Substitutions in a minibinder designed against a GNAT family N-acetyltransferase

The target is a GNAT family N-acetyltransferase from Actinomycetes. Its binding site combines hydrophobic patches on helices and strands with a glycine-rich loop and several charged side chains.

Target sequence: MQSVTIRRALAQDAERLTALVQESGAYSGAYASIISGYRVTADYIARHEVFVAVGPDGRVLGFYALVLDPPELDLAFVADEAQGAGVGRLLVQHMKGRAREAGLSGVRVVAHPPAEEFYRRLGARRVGVVPPTPPRIGWERPELWFDTGAGTPAAATSDVAAAGGGSRGQRR

The starting design is a 64-residue minibinder that meets the target with two helices, chiefly the second.

Starting sequence: QEIDAPAVMQEARREWKRQVRERKRARGEDDSEDEDFDDVELNDDEEAYLASLMRLLMRLLEEQ

A model of the two together, with the target as the first chain:
Amino acid sequence: MQSVTIRRALAQDAERLTALVQESGAYSGAYASIISGYRVTADYIARHEVFVAVGPDGRVLGFYALVLDPPELDLAFVADEAQGAGVGRLLVQHMKGRAREAGLSGVRVVAHPPAEEFYRRLGARRVGVVPPTPPRIGWERPELWFDTGAGTPAAATSDVAAAGGGSRGQRR
Amino acid sequence: QEIDAPAVMQEARREWKRQVRERKRARGEDDSEDEDFDDVELNDDEEAYLASLMRLLMRLLEEQ
């Protein structure tokens, strides 16, 4: 992997993070309008644990947003040009380390069904199902859990901190 | 309007695979002229993006 650093997102990243969410046209119709209205705001960044992966030229390659209470992985997106470079795994490992530092025993992910295997490869385990919420969601969704307490590797925290090097935001 | 989730998931996944193959062709990593993109294999970052997008969609649907 090229030199990638992870740092806390800043308010000025808001437009870039919104663009990352909006990059794909993998949906259409009513769903397109729902997603196209979504914005990652400066307030959202300030309220949650939002971190960006940055390449050597300063480009944002991806980000995640961790909600601390209740603990949930809310967003995780990788830029089109960075897909295939392992940035998503790096972000999830950093997220686990951040959750551990924040005192969380784990982090919830409610997955759409085809994504369960992906999250499990990243270390999540199934803890249940979320029932349908008709009329909009007529199917069950896996409820997954990343353990972030005892026995969870802290590699993302130490690895990313060593890779960063630069002075960036002295407090959360 | 109630929307059929299996059809939406299939449509999104097919379109994502199409886009993935197009990007690989543009980068010279796929010389195939094959129009059948159902067999496109997604790497972990490509899976992560689709997974996150569909998760966000589900969350936004519930909040309406």

All structures and outcomes here come from computational prediction, and none from measurement. Each design is compared with the baseline, the best design up to that point, and all substitutions are made in the binder.

Design 1. Changing Leu53 to Phe and Arg55 to Tyr gives a design predicted to bind more weakly. Arg55, in the second helix, forms salt bridges with target Glu72 and Asp74 and hydrogen bonds to the nearby backbone. Tyrosine still hydrogen bonds to these acids but cannot pair with their charge. Phe53 keeps contact with target Tyr27 and Ile35 while trading Phe77 for Ser24. Lost charge pairing is a plausible cause, although either substitution could contribute.

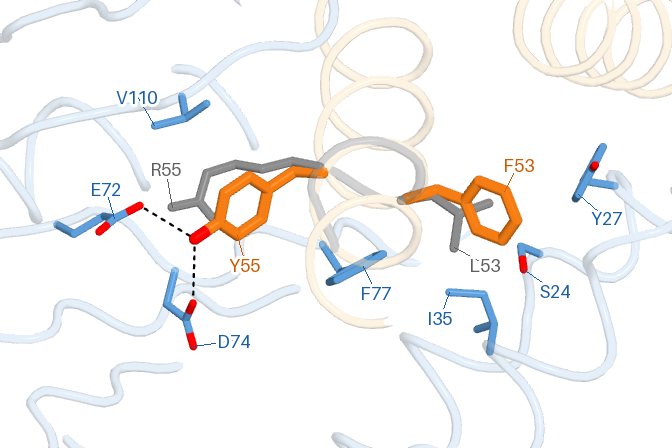
Leu53 to Phe and Arg55 to Tyr near target Tyr27, Ile35, Glu72 and Asp74, with old side chains gray, new ones orange and target residues blue. Each close-up shows one of several predicted models, with close polar atoms joined by dashes; a bond that most other predictions lack is treated as absent in the text.

Design 2. With Met58 to Trp and Leu60 to Trp, the binder comes out far behind in the prediction. In the baseline, Met58 rests against target His112, Ile137 and Arg141, and Leu60 against target Ile34 and Tyr38. The variant cannot be placed reliably on the target, so its contacts are unknown. The bulky indole rings may demand more room than this part of the second helix has.

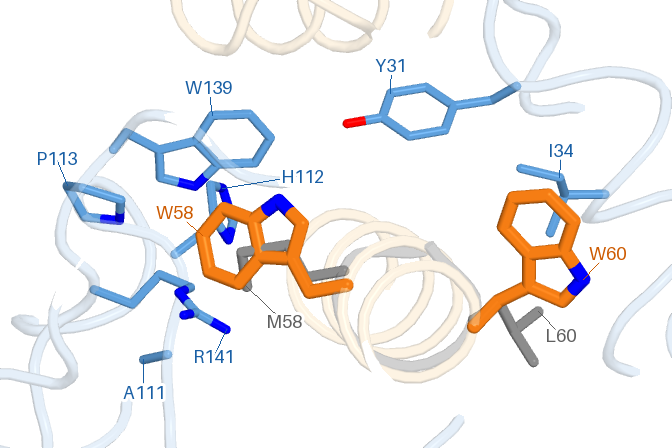
Met58 to Trp and Leu60 to Trp, with target Tyr31, Ile34, His112, Trp139 and Arg141.

Design 3. The substitution Glu47 to Gln is predicted to make the binder bind more tightly. Both residues, early in the second helix, lie against target Phe118, and glutamine adds a hydrogen bond to target Arg121. A neutral amide may be easier to shield from water beside an aromatic ring than a carboxylate. Contacts also shift in the first helix, where binder Ala12 now meets target Tyr31. This design becomes the baseline, carrying Gln47 forward.

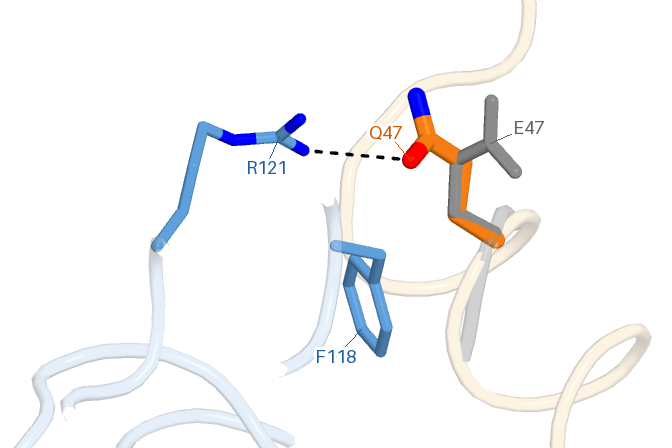
Glu47 to Gln, with target Phe118 and Arg121.

Design 4. Ala51 to Leu leaves the design far behind in the prediction. Alanine, in the second helix, sits against target Phe118 and Tyr119, whereas leucine touches Ala115 and Phe118 and loses Tyr119. Farther away, binder Met9 leaves target Trp139, and binder Arg23 loses its hydrogen bond to target Gln83. These distant changes suggest that the larger side chain shifts the binder because the space beside the rings is tight.

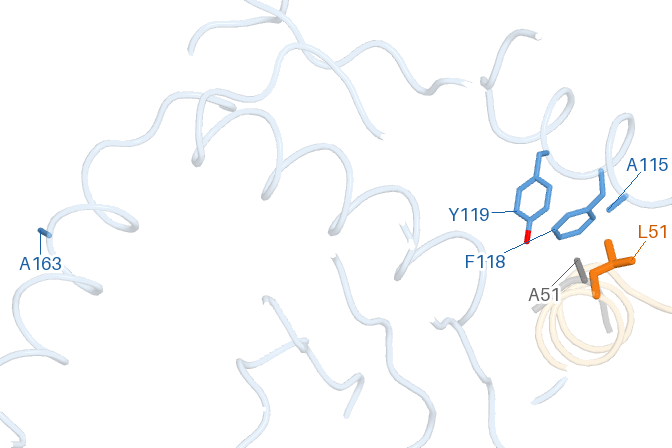
Ala51 to Leu, with target Ala115, Phe118 and Tyr119.

Design 5. The design carrying Tyr49 to Ile is predicted to bind more weakly. Tyrosine reaches from the second helix to hydrogen bond with the target backbone at Leu20, Val21, Glu23 and Ser24, and it also contacts target Phe77. Isoleucine instead lies against target Val78 and Gln83. It is shorter and has no hydroxyl, and its hydrophobic contacts apparently do not make up for the lost polar ones.

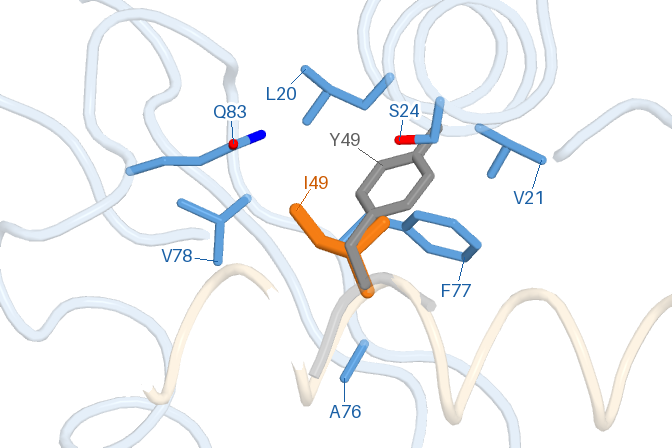
Tyr49 to Ile, with target Leu20, Val21, Ser24, Phe77, Val78 and Gln83.

Design 6. Glu62 to Tyr also comes out behind in the prediction. At the end of the second helix, glutamate forms a salt bridge with target Arg141 and a hydrogen bond with target Thr133. Tyrosine gives up both, stays against target Ile137, and gains contact with target Arg136, including a hydrogen bond to its backbone. Near these arginines, a well-placed negative charge seems more valuable than an aromatic ring.

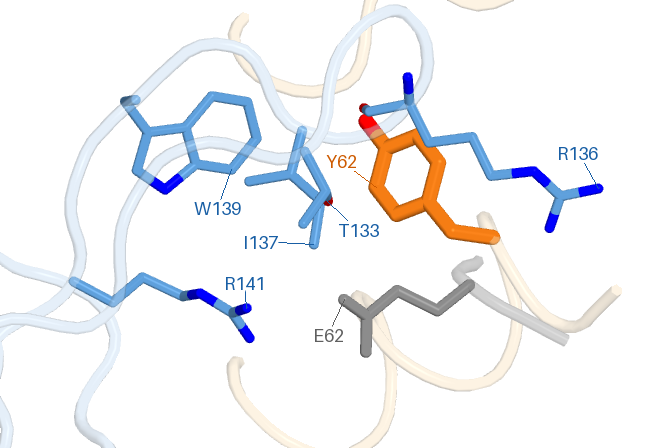
Glu62 to Tyr, with target Thr133, Arg136, Ile137 and Arg141.

Design 7. With Val8 to Ala and Arg23 to Asn, both in the first helix, the design is predicted to bind much more weakly. Ala8 retains valine's contact with target Tyr31. Arg23 makes a salt bridge with target Asp80 and a hydrogen bond with target Gln83, but the shorter, neutral asparagine only grazes Asp80. The contacts point toward position 23, though a cost from the smaller side chain at position 8 cannot be excluded.

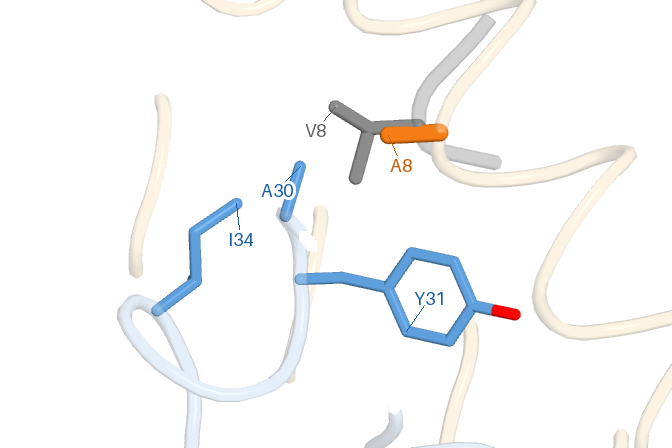
Val8 to Ala, with target Ala30, Tyr31 and Ile34.

Design 8. Changing Leu57 to Phe puts the design behind in the prediction. Leucine, in the second helix, covers a hydrophobic patch formed by target Tyr31, Ile34 and Ile35. Phenylalanine keeps Tyr31 and Ile34 but misses Ile35, which also loses contact with binder Leu53. The flat, rigid ring probably matches this surface less closely than a branched aliphatic chain does.

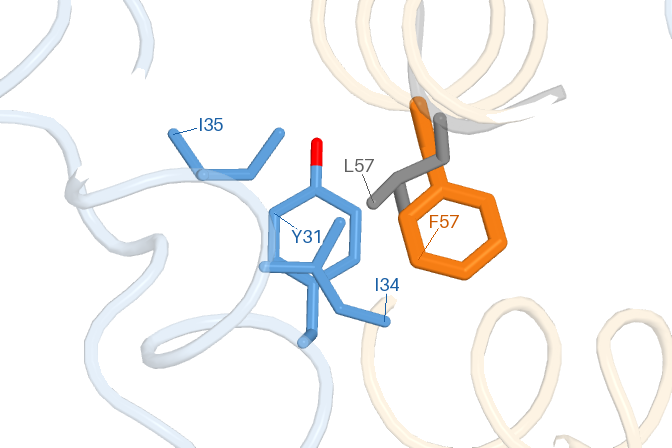
Leu57 to Phe, with target Tyr31, Ile34 and Ile35.

Design 9. Leu56 to Ile and Leu60 to Val together yield a binder predicted to bind more weakly. Local contacts do not explain this: Ile56 keeps target Ile35 and Tyr38 and adds Val21, Leu75 and Phe77, while Val60 keeps target Ile34 and Tyr38 and adds Ile35. Both new residues are beta-branched, which generally suits a helix less well than leucine. Hydrogen bonds lost by binder Gln19 and Arg23 may also matter.

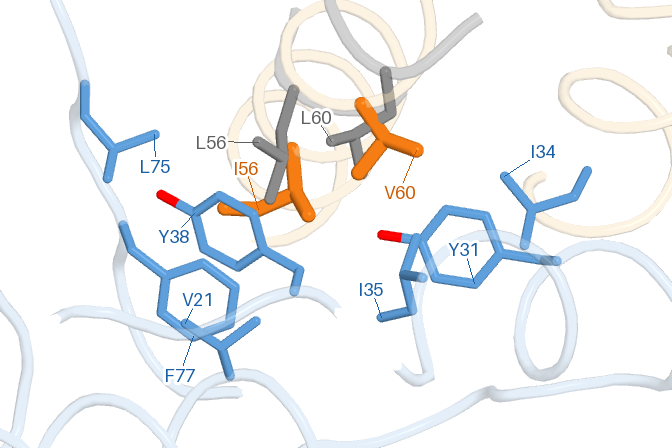
Leu56 to Ile and Leu60 to Val, with target Val21, Ile34, Ile35, Tyr38, Leu75 and Phe77.

Design 10. Met58 to Glu comes out about level with the baseline in the prediction. Glutamate preserves methionine's contacts with target His112, Ile137, Trp139 and Arg141 and adds hydrogen bonds to His112 and Trp139. Meanwhile, binder Arg55 loses its salt bridge with target Glu72 and lies near the like charge of target Arg141. The gains and losses may cancel, and the baseline keeps methionine.

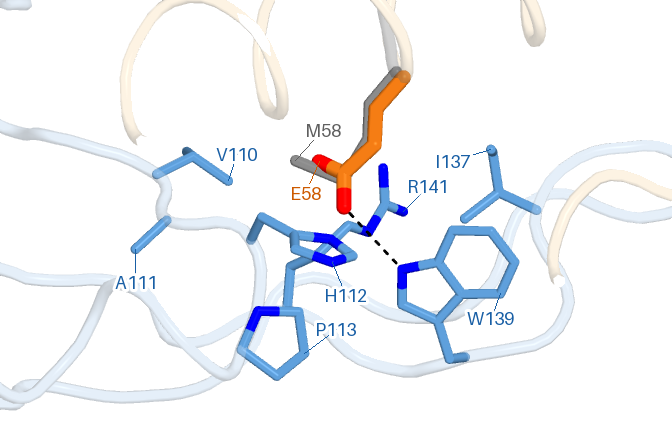
Met58 to Glu, with target His112, Ile137, Trp139 and Arg141.

Design 11. Combining Leu56 to Tyr with Arg59 to Leu sends the design far behind in the prediction. In the baseline, Leu56 nestles against target Ile35 and Tyr38, and Arg59 pairs with target Asp74. The model finds no dependable arrangement for the variant. Crowding by tyrosine and removal of the positive charge are both reasonable explanations, and the result does not distinguish them.

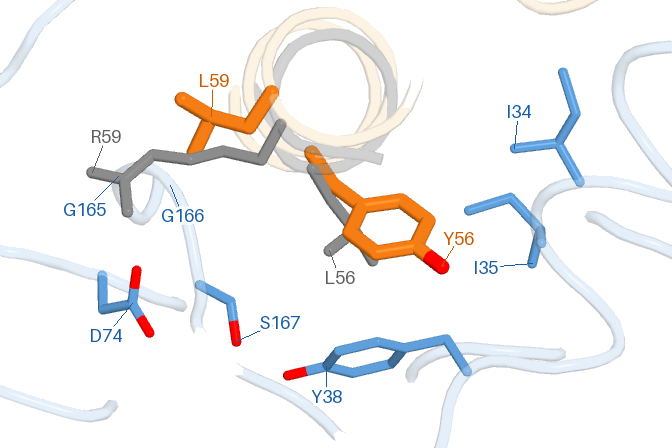
Leu56 to Tyr and Arg59 to Leu overlaid on the baseline pose, with target Ile35, Tyr38 and Asp74.

Design 12. With Ala48 to Leu and Met58 to Glu, the design is predicted to bind more tightly. Ala48, in the second helix, touches only target Phe118, while leucine also reaches target Ala76 and Gly88. Glu58 again hydrogen bonds to target His112 and Trp139. Because Glu58 alone makes little difference on the same baseline, the gain probably comes from leucine filling spare space, although the two may cooperate. Both join Gln47 in the new baseline.

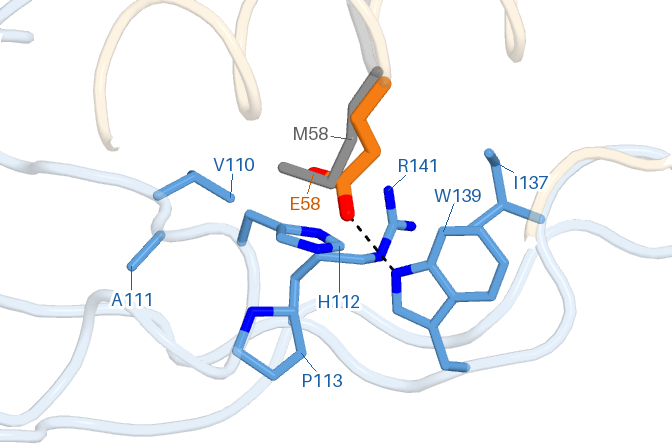
Met58 to Glu, with target Val110, His112, Trp139 and Arg141.

Design 13. The pair Glu46 to Pro and Glu62 to Asp comes out far behind in the prediction. Baseline Glu46 contacts target Gln83, and Glu62 engages target Thr133, Arg136, Ile137 and Arg141. The variant's placement is too uncertain for contacts to be read. Proline may distort the start of the second helix, and aspartate, despite keeping the charge, may be too short to reach glutamate's partners.

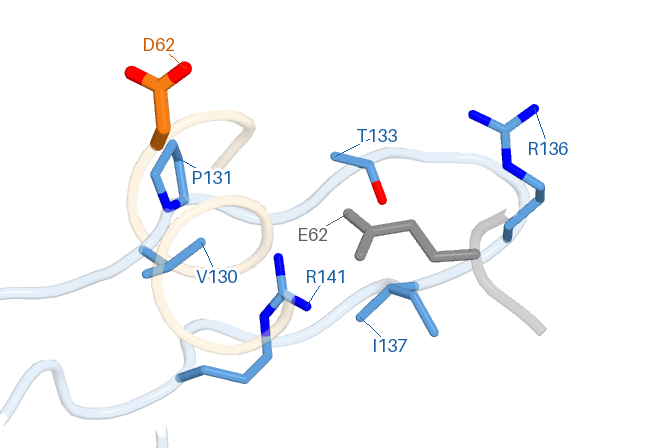
Glu62 to Asp overlaid on the baseline pose, with target Thr133, Arg136, Ile137 and Arg141.

Design 14. A binder with Arg55 to Lys and Leu60 to Glu is predicted to bind more weakly. Arg55 now lies against target Val110 and close to Arg141, whereas lysine makes a salt bridge with target Glu72 and hydrogen bonds to the adjacent backbone. Leu60 covers target Ile34, Ile35 and Tyr38, but glutamate retains only Ile34. Since lysine's contacts look favorable, the charge on a hydrophobic patch is the likelier cost, though it is not isolated.

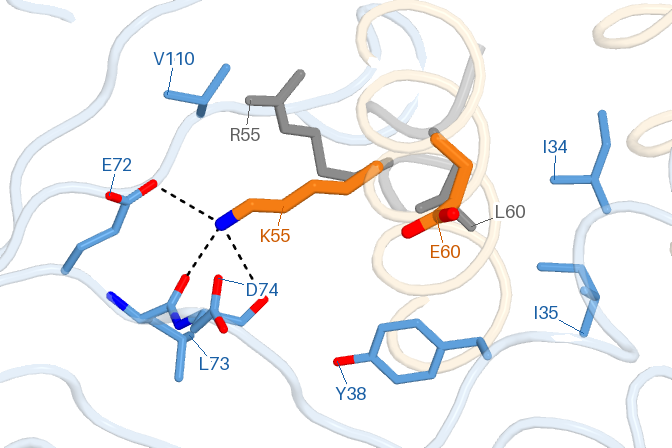
Arg55 to Lys and Leu60 to Glu, with target Ile34, Ile35, Tyr38, Glu72 and Asp74.

Design 15. Met9 to Ala and Glu15 to Arg, in the first helix, place the design behind in the prediction. Methionine lies against target His112 and Trp139, which alanine scarcely reaches. Glu15 has only a glancing contact with target Tyr31, and arginine instead meets target Ser28. That new contact may be poor compensation for uncovering the aromatic rings, but the effects cannot be separated.

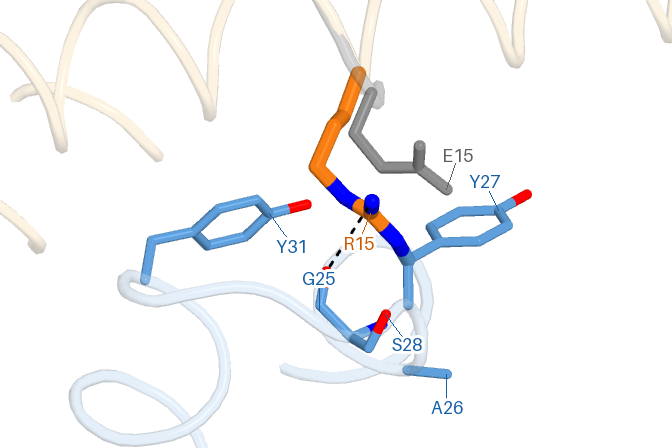
Glu15 to Arg, with target Ala26, Tyr27, Ser28 and Tyr31.

Design 16. After Ala12 to Val and Leu61 to Glu, the design is predicted to bind much more weakly. Ala12 sits against target Tyr31, while valine only brushes Tyr31 and Ala26. Late in the second helix, Leu61 contacts target Ile34, and glutamate exchanges this for target Tyr31 and Arg136 without forming a salt bridge. Lost hydrophobic contact at position 61, a poorer fit at position 12, or both may be responsible.

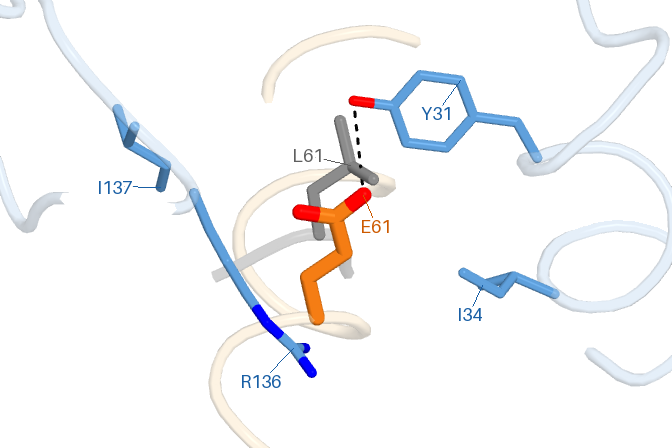
Leu61 to Glu, with target Tyr31, Ile34, Arg136 and Ile137.

Design 17. Ala5 to Phe with Ala12 to Leu comes out behind in the prediction. Phe5 keeps alanine's contact with target Trp139 and adds Arg136 and Ile137, while position 12 moves from target Tyr31 to Tyr27. Elsewhere, binder Met9 leaves target His112, and binder Asp45 and Glu58 lose hydrogen bonds to target Val87 and Trp139, respectively. Extra bulk at either position may push the binder away from its established contacts.

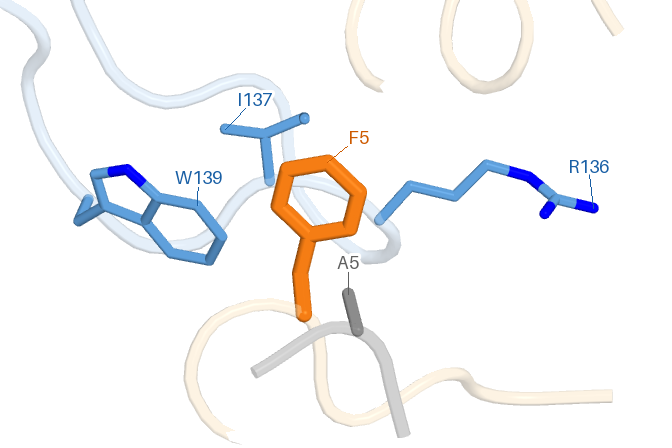
Ala5 to Phe, with target Arg136, Ile137 and Trp139.

Design 18. Pro6 to Glu leaves predicted binding essentially unchanged. Both residues, near the start of the first helix, lie against target Trp139, and no other contact changes. This position appears to tolerate quite different side chains. The baseline keeps proline.

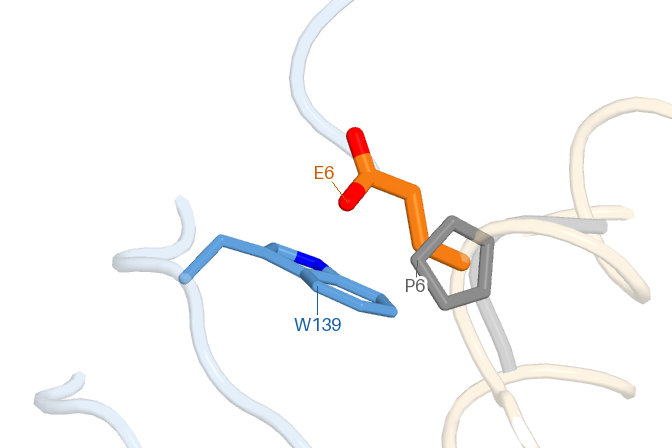
Pro6 to Glu, with target Trp139.

The best design overall is design 12, which carries Glu47 to Gln, Ala48 to Leu and Met58 to Glu. It comes out far ahead of the starting design in the prediction, and its interface is modelled with confidence.

Final sequence: QEIDAPAVMQEARREWKRQVRERKRARGEDDSEDEDFDDVELNDDEQLYLASLMRLLERLLEEQ

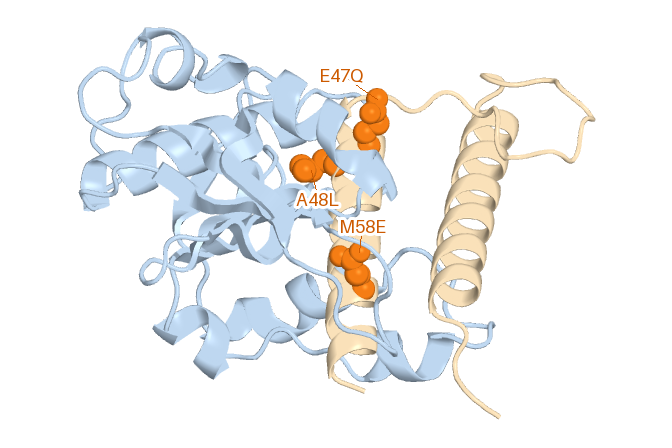
The final complex, with the target pale blue, the binder pale orange and the side chains that differ from the start as orange spheres.

Against this target, the predictions favor a binder whose second helix carries most of the interface with closely fitted side chains. Around target Phe118 and Tyr119, they prefer neutral glutamine at binder position 47, leucine at 48 and a small alanine at 51. Along target Tyr31, Ile34, Ile35 and Tyr38, they favor leucines at binder positions 53, 56, 57, 60 and 61, although only Leu57 is tested alone.

The favored polar contacts are those of binder Tyr49 with the target backbone and binder Glu62 with target Thr133 and Arg141. Paired substitutions also suggest keeping binder Arg23 and Arg59 opposite target Asp80 and Asp74, a positive charge at binder position 55, and binder Met9 against target His112 and Trp139. Binder Asp45 hydrogen bonds to the backbone of the glycine-rich loop, but its importance is untested. Binder positions 6 and 58 both accept glutamate.

The predictions argue against enlarging binder Ala51 or Ala12, replacing the leucines with aromatic, beta-branched or acidic residues, shortening the side chains that form salt bridges, and putting proline at position 46. Several of these cautions rest on paired substitutions. Throughout, the predictions favor side chains that fit without disturbing established contacts over those that merely touch more of the target.